# Editing a nanobody against a Pantoea NUMOD4 protein

A tryptophan on a helix of the target, a NUMOD4 domain-containing protein from Pantoea, offers a broad ring for a binder to rest against. A strand lies on one side of it, and a loop carrying a valine and a threonine on the other. The binder is a 116-residue nanobody (VHH) with three binding loops, CDR1 to CDR3.

Target sequence: MIISATEEQWKPVPVEDYSRAYEVSTLGRVRGIDRIGSSDFFIRRIRGVIMKGRICSDGSKTVSLSVNRKRAKFCVDWLVASAFIANPHGYVTPRHLNNDLSDNRAVNLAWGTEAEVMQEATC

Starting nanobody: EVQLQASGGGLVQAGGSLRLSCAASRSLSHIYYLGWYRQAPGKQRELVASIFPFGLKMYPDSVKGRFAISRDNAENTVYLQMNSLKPEDTAVYYCNTVLYKRKTFWGQGTQVTVSS

Numbering runs sequentially along each chain, with no antibody scheme. All structures here are computed, and each edit's effect is inferred from the predicted interface rather than measured. Every round is built on and compared with the working design, the best one so far.

## The aromatic residues of CDR1 and CDR2

What happens with Y33L in CDR1 and F54I in CDR2?

The variant ranks lower than the start. Binder Tyr33 originally rests on target Val92, while binder Phe54 lies across the target's strand residues Thr62, Lys73 and Phe74. Leucine and isoleucine are hydrophobic but lack flat rings, and may cover these surfaces less well. The variant cannot be placed reliably on the target, so its contacts are unknown.

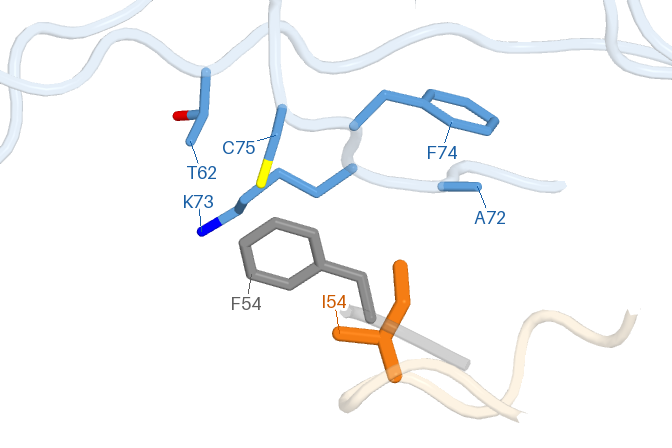
F54I overlaid on the earlier pose near target Thr62, Lys73 and Phe74, with the old side chain gray, the new one orange and target residues blue. Dashes in these pictures mark polar contacts in a single prediction; the text counts only contacts that most of the models share.

How does F54Y fare by itself?

It is predicted to be harmful. Tyrosine keeps the ring that meets target Thr62, Lys73 and Phe74 and adds only a hydroxyl, yet no dependable binding geometry emerges. This spot may have little room for a longer, more polar side chain.

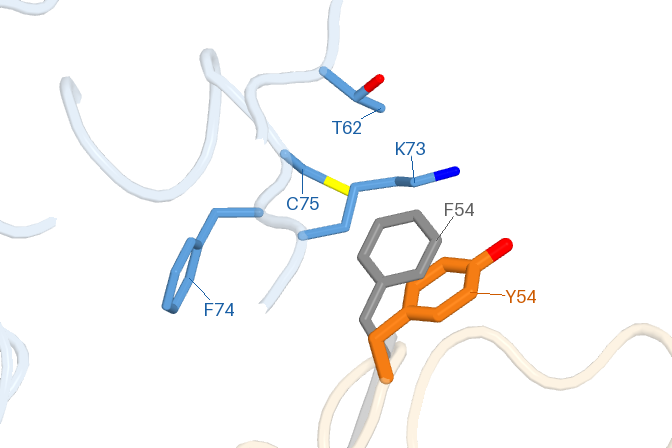
F54Y overlaid on the earlier pose, beside target Thr62, Lys73 and Phe74.

## Around target Asp77, Trp78 and Val92

What follows from Y32F in CDR1 with R102S in CDR3?

Predicted affinity is lower. Binder Tyr32 leans on target Thr93 in the working design. Binder Arg102 forms a salt bridge with target Asp77, touches Thr93 and Thr113, and hydrogen-bonds to the backbone of Pro94. Short, neutral serine is unlikely to replace all that, though the variant's pose is uncertain and the lost tyrosine hydroxyl could also matter.

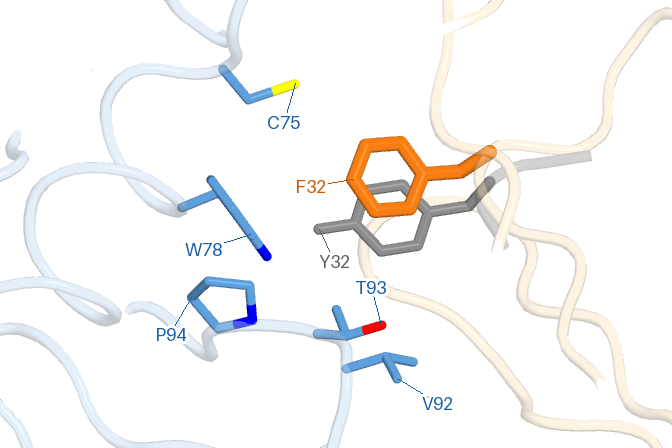
Y32F near target Val92, Thr93 and Pro94.

And if F52V in CDR2 accompanies R102Q?

This pair underperforms in silico. Binder Phe52 sits against target Trp78 and Val92, and valine offers them much less surface. Glutamine can form hydrogen bonds but has no charge to pair with target Asp77. Either loss could explain why the modelled complex becomes unreliable.

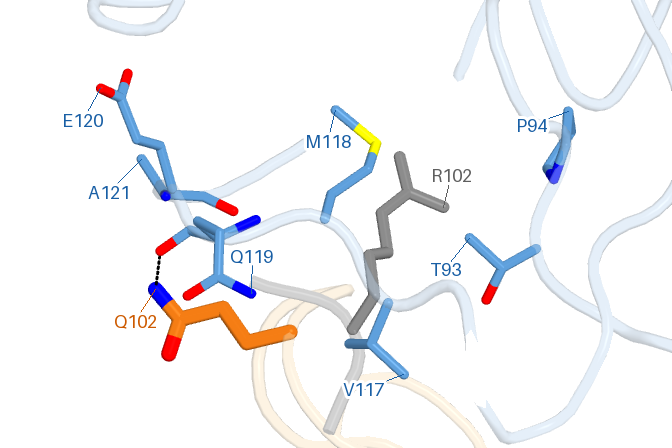
R102Q with target Thr93, Pro94 and the stretch from Val117 to Ala121.

Where do F52Y and the CDR3 edit V98M leave the design?

It ranks lower, with no clear placement on the target. The first edit adds a hydroxyl to the ring facing target Trp78 and Val92. The second puts a long, flexible chain where binder Val98 only grazes target Val92 and Thr93. This round cannot separate their effects.

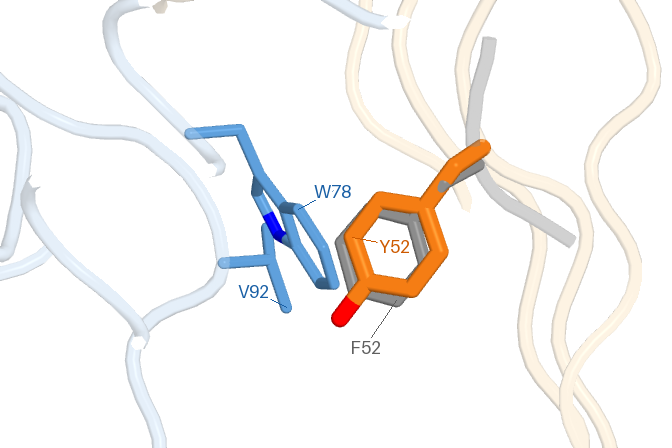
F52Y beside target Trp78 and Val92.

What is the effect of Y33F with F54L?

Together they are expected to reduce affinity. Binder position 33 keeps a ring to offer target Val92, while position 54 loses the one that lies on target Thr62, Lys73 and Phe74. Leucine may fit those strands poorly, but the new pose is too doubtful to show it.

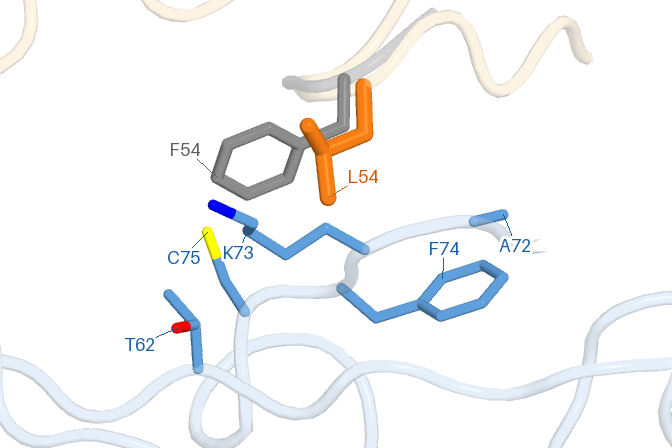
F54L overlaid on the earlier pose, near target Thr62, Lys73 and Phe74.

How do Y33R and V98T compare with the working design?

They underperform it in silico. Both original binder residues lie by target Val92, Tyr33 closely and Val98 loosely. Arginine brings charge and threonine a hydroxyl, which plausibly suit that nonpolar neighbor less well. No trustworthy arrangement is found for the variant.

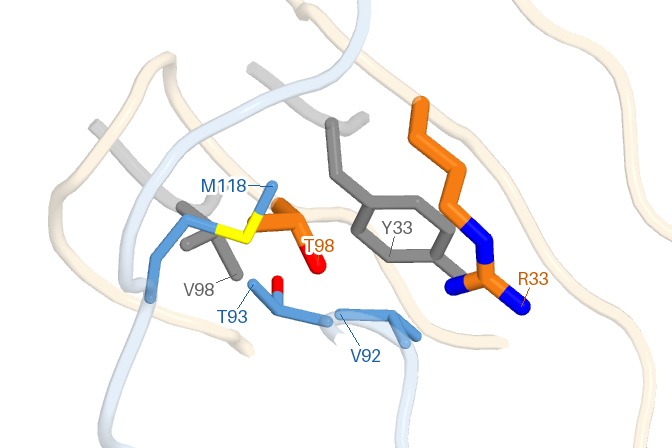
Y33R and V98T with target Val92, Thr93 and Met118.

What about Y33I alongside F52Y?

The combination is predicted to be harmful. The binder's rings at 33 and 52 both touch target Val92, and the latter also meets Trp78. Exchanging one for a branched chain while lengthening the other may disturb this shared patch, although the new contacts cannot be read with confidence.

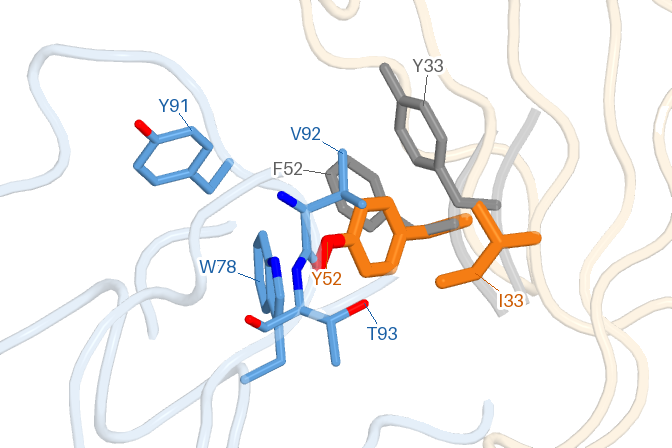
F52Y and Y33I among target Trp78, Tyr91, Val92 and Thr93.

What comes of Y33N with R102K?

Predicted affinity is lower, so the start remains the working design. Small, polar asparagine replaces the ring on target Val92. Lysine keeps a positive charge for target Asp77 but lacks arginine's spread of hydrogen-bond donors. With the pose unresolved, neither edit can be singled out.

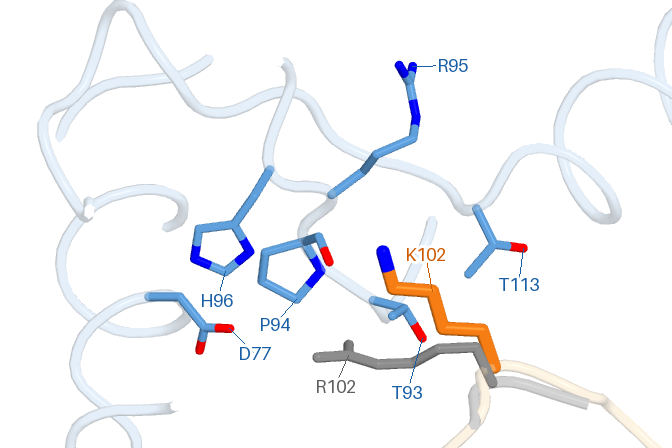
R102K overlaid on the earlier pose, near target Asp77, Thr93, Pro94 and Thr113.

## CDR3 and the target's C-terminal stretch

How does the design respond to V98I and K103Y, both in CDR3?

It ranks far higher, and both edits enter the working design. Where binder Val98 only brushed target Val92 and Thr93, the larger Ile98 rests against target Glu114. Binder position 103 has no consistent target contact before or after.

The nanobody also shifts. Its Tyr32 gains a hydrogen bond to the backbone of target Val92, and its Lys101 forms a salt bridge with target Asp77 and settles on target Thr93, which binder Arg102 leaves. The gain may come from this new seating, which cannot be credited to either edit alone.

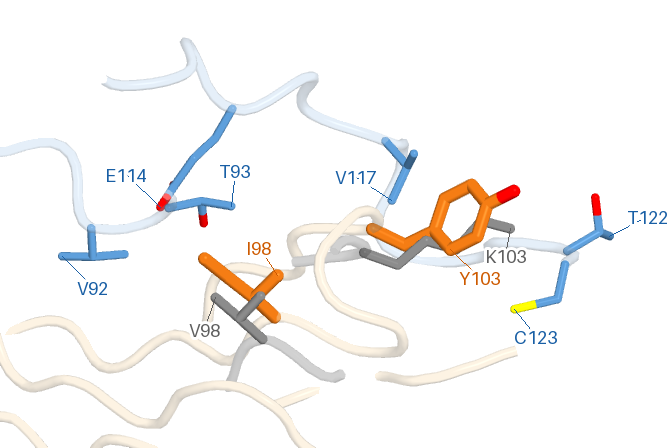
V98I and K103Y with target Val92, Thr93, Glu114 and Val117.

What do Y100N and F105R do in the same loop?

They are expected to reduce affinity sharply and are dropped. Binder Tyr100, which met target Asp58 at the start, has no stable partner by now, and binder Phe105 only skims target Met118. These sparse contacts do not explain the loss of a reliable pose. The rings may help shape CDR3 itself.

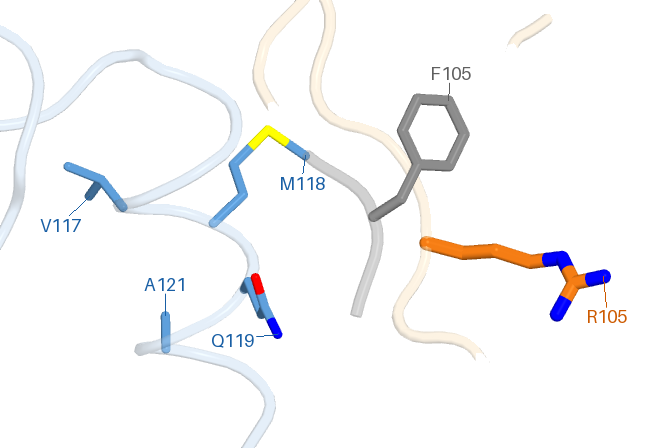
F105R near target Val117, Met118 and Gln119.

## The ring cluster and its surroundings

What does F52Y do alone in the present working design?

It is predicted to be helpful and is carried forward. Binder Tyr52 lies on target Trp78 and Val92 just as phenylalanine did, while the pose shifts and binder Ile98 gains contact with target Glu116. The hydroxyl shows no hydrogen bond to the target, so the benefit may be indirect. The earlier losses involving F52Y may reflect its partner edits or the different CDR3.

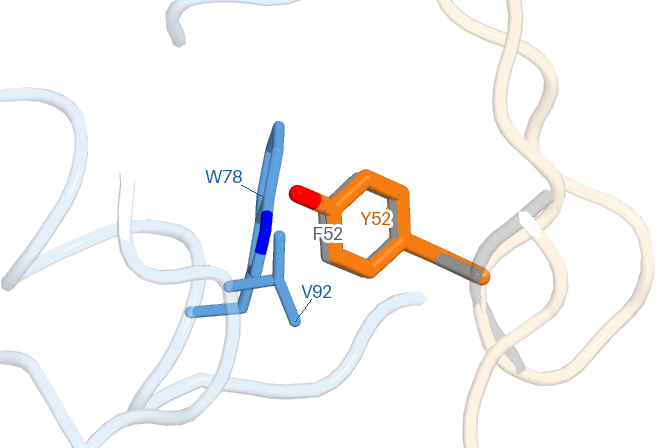
F52Y with target Trp78 and Val92.

How do Y32L and Y33N fare in CDR1?

Predicted affinity is far lower, and neither is kept. Binder Tyr32 hydrogen-bonds to the backbone of target Val92 and leans on Thr93, while binder Tyr33 covers Val92. Leucine's side chain cannot make that bond, and asparagine offers little nonpolar surface. This probably loosens CDR1's hold, though the variant yields no firm pose to inspect.

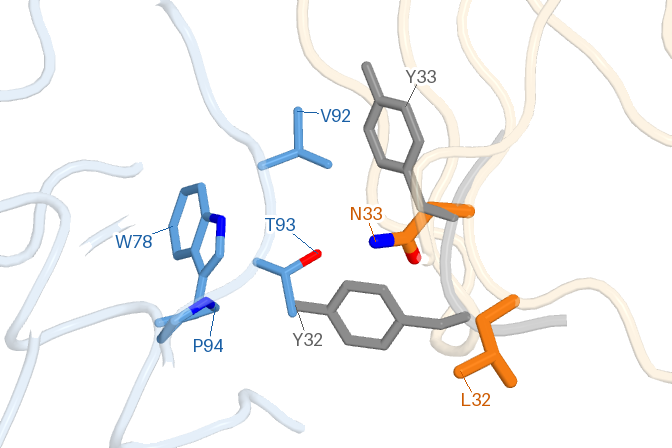
Y32L and Y33N overlaid on the earlier pose, near target Trp78, Val92 and Thr93.

What results from Y33F together with T104S in CDR3?

The variant outperforms the working design in silico and replaces it. Binder Phe33 still rests on target Val92, so that contact needs no hydroxyl. Binder Thr104 lightly touched target Ala115, Glu116 and Gln119, whereas the smaller Ser104 grazes only Ala115. These modest changes do not clearly explain the gain or reveal which edit supplies it.

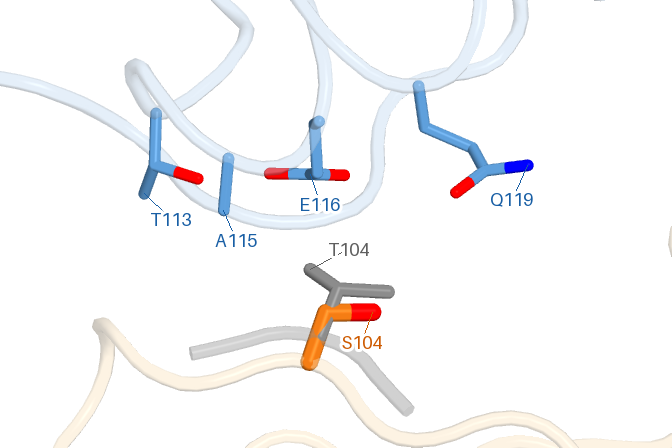
T104S near target Ala115, Glu116 and Gln119.

Where do Y52Q and F54S in CDR2 take the design?

It ranks far lower, and the working design stands. Two rings, one on target Trp78 and Val92 and the other on target Thr62, Lys73 and Phe74, give way to polar side chains. Lost hydrophobic contact is a likely reason that no convincing complex is predicted.

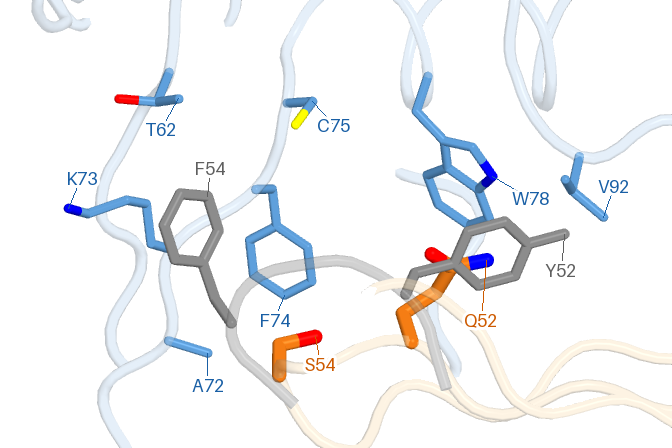
F54S and Y52Q with target Thr62, Lys73, Phe74, Trp78 and Val92.

What happens when Y32H is paired with F54I?

The pair is predicted to be very harmful and is set aside. Histidine is shorter than tyrosine and may not reach the backbone of target Val92, while isoleucine removes the flat ring from target Thr62, Lys73 and Phe74. The pose is again uncertain, and both edits may contribute.

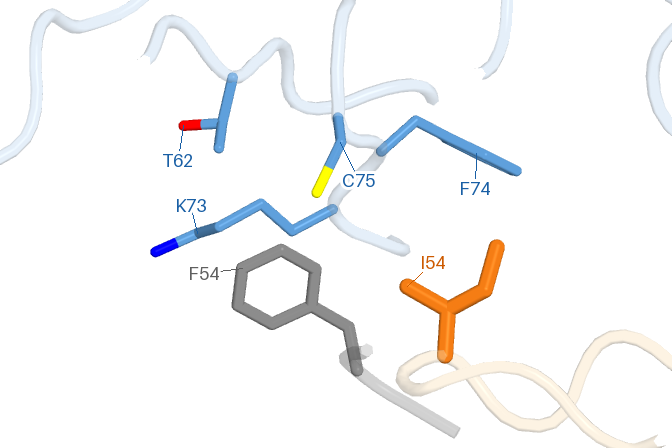
F54I beside target Thr62, Lys73, Phe74 and Cys75.

## The whole interface

The best design carries Y33F, F52Y, V98I, K103Y and T104S. It ranks far higher than the start, and its interface is predicted with confidence.

Final nanobody: EVQLQASGGGLVQAGGSLRLSCAASRSLSHIYFLGWYRQAPGKQRELVASIYPFGLKMYPDSVKGRFAISRDNAENTVYLQMNSLKPEDTAVYYCNTILYKRYSFWGQGTQVTVSS

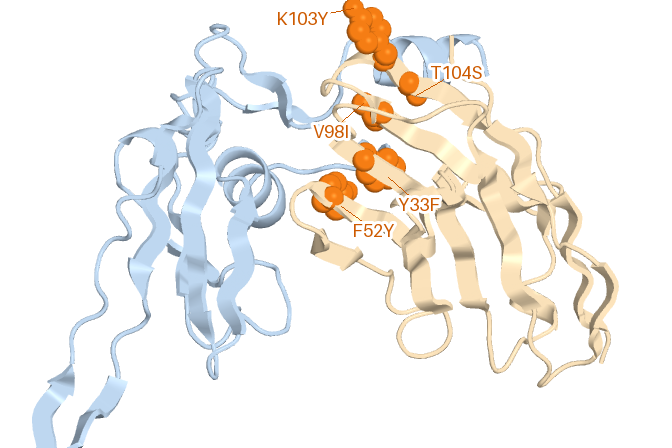
The final complex, with the target pale blue, the binder pale orange and side chains that differ from the start as orange spheres.

What does this target want from a binder?

The predictions favor an aromatic surface across target Trp78, Val92 and the nearby strands. On the binder, that means Tyr32 for its backbone hydrogen bond, a ring at 33 with no need for a hydroxyl, tyrosine at 52 and phenylalanine at 54. Binder Pro53, Leu56 and Met58 extend this nonpolar surface, though none was edited.

In CDR3, the favored design sets Ile98 against target Glu116 and the positive Lys101 against target Asp77, with Arg102 no longer among the main contacts. From the binder's framework, Lys64 pairs with target Glu16 and Trp106 rests on target Gln119.

The predictions disfavor replacing binder Phe54, even with tyrosine. They also disfavor variants that put aliphatic, smaller polar or charged side chains at binder positions 32, 33 or 52, or that remove Tyr100 and Phe105 together, although that evidence comes entirely from paired edits.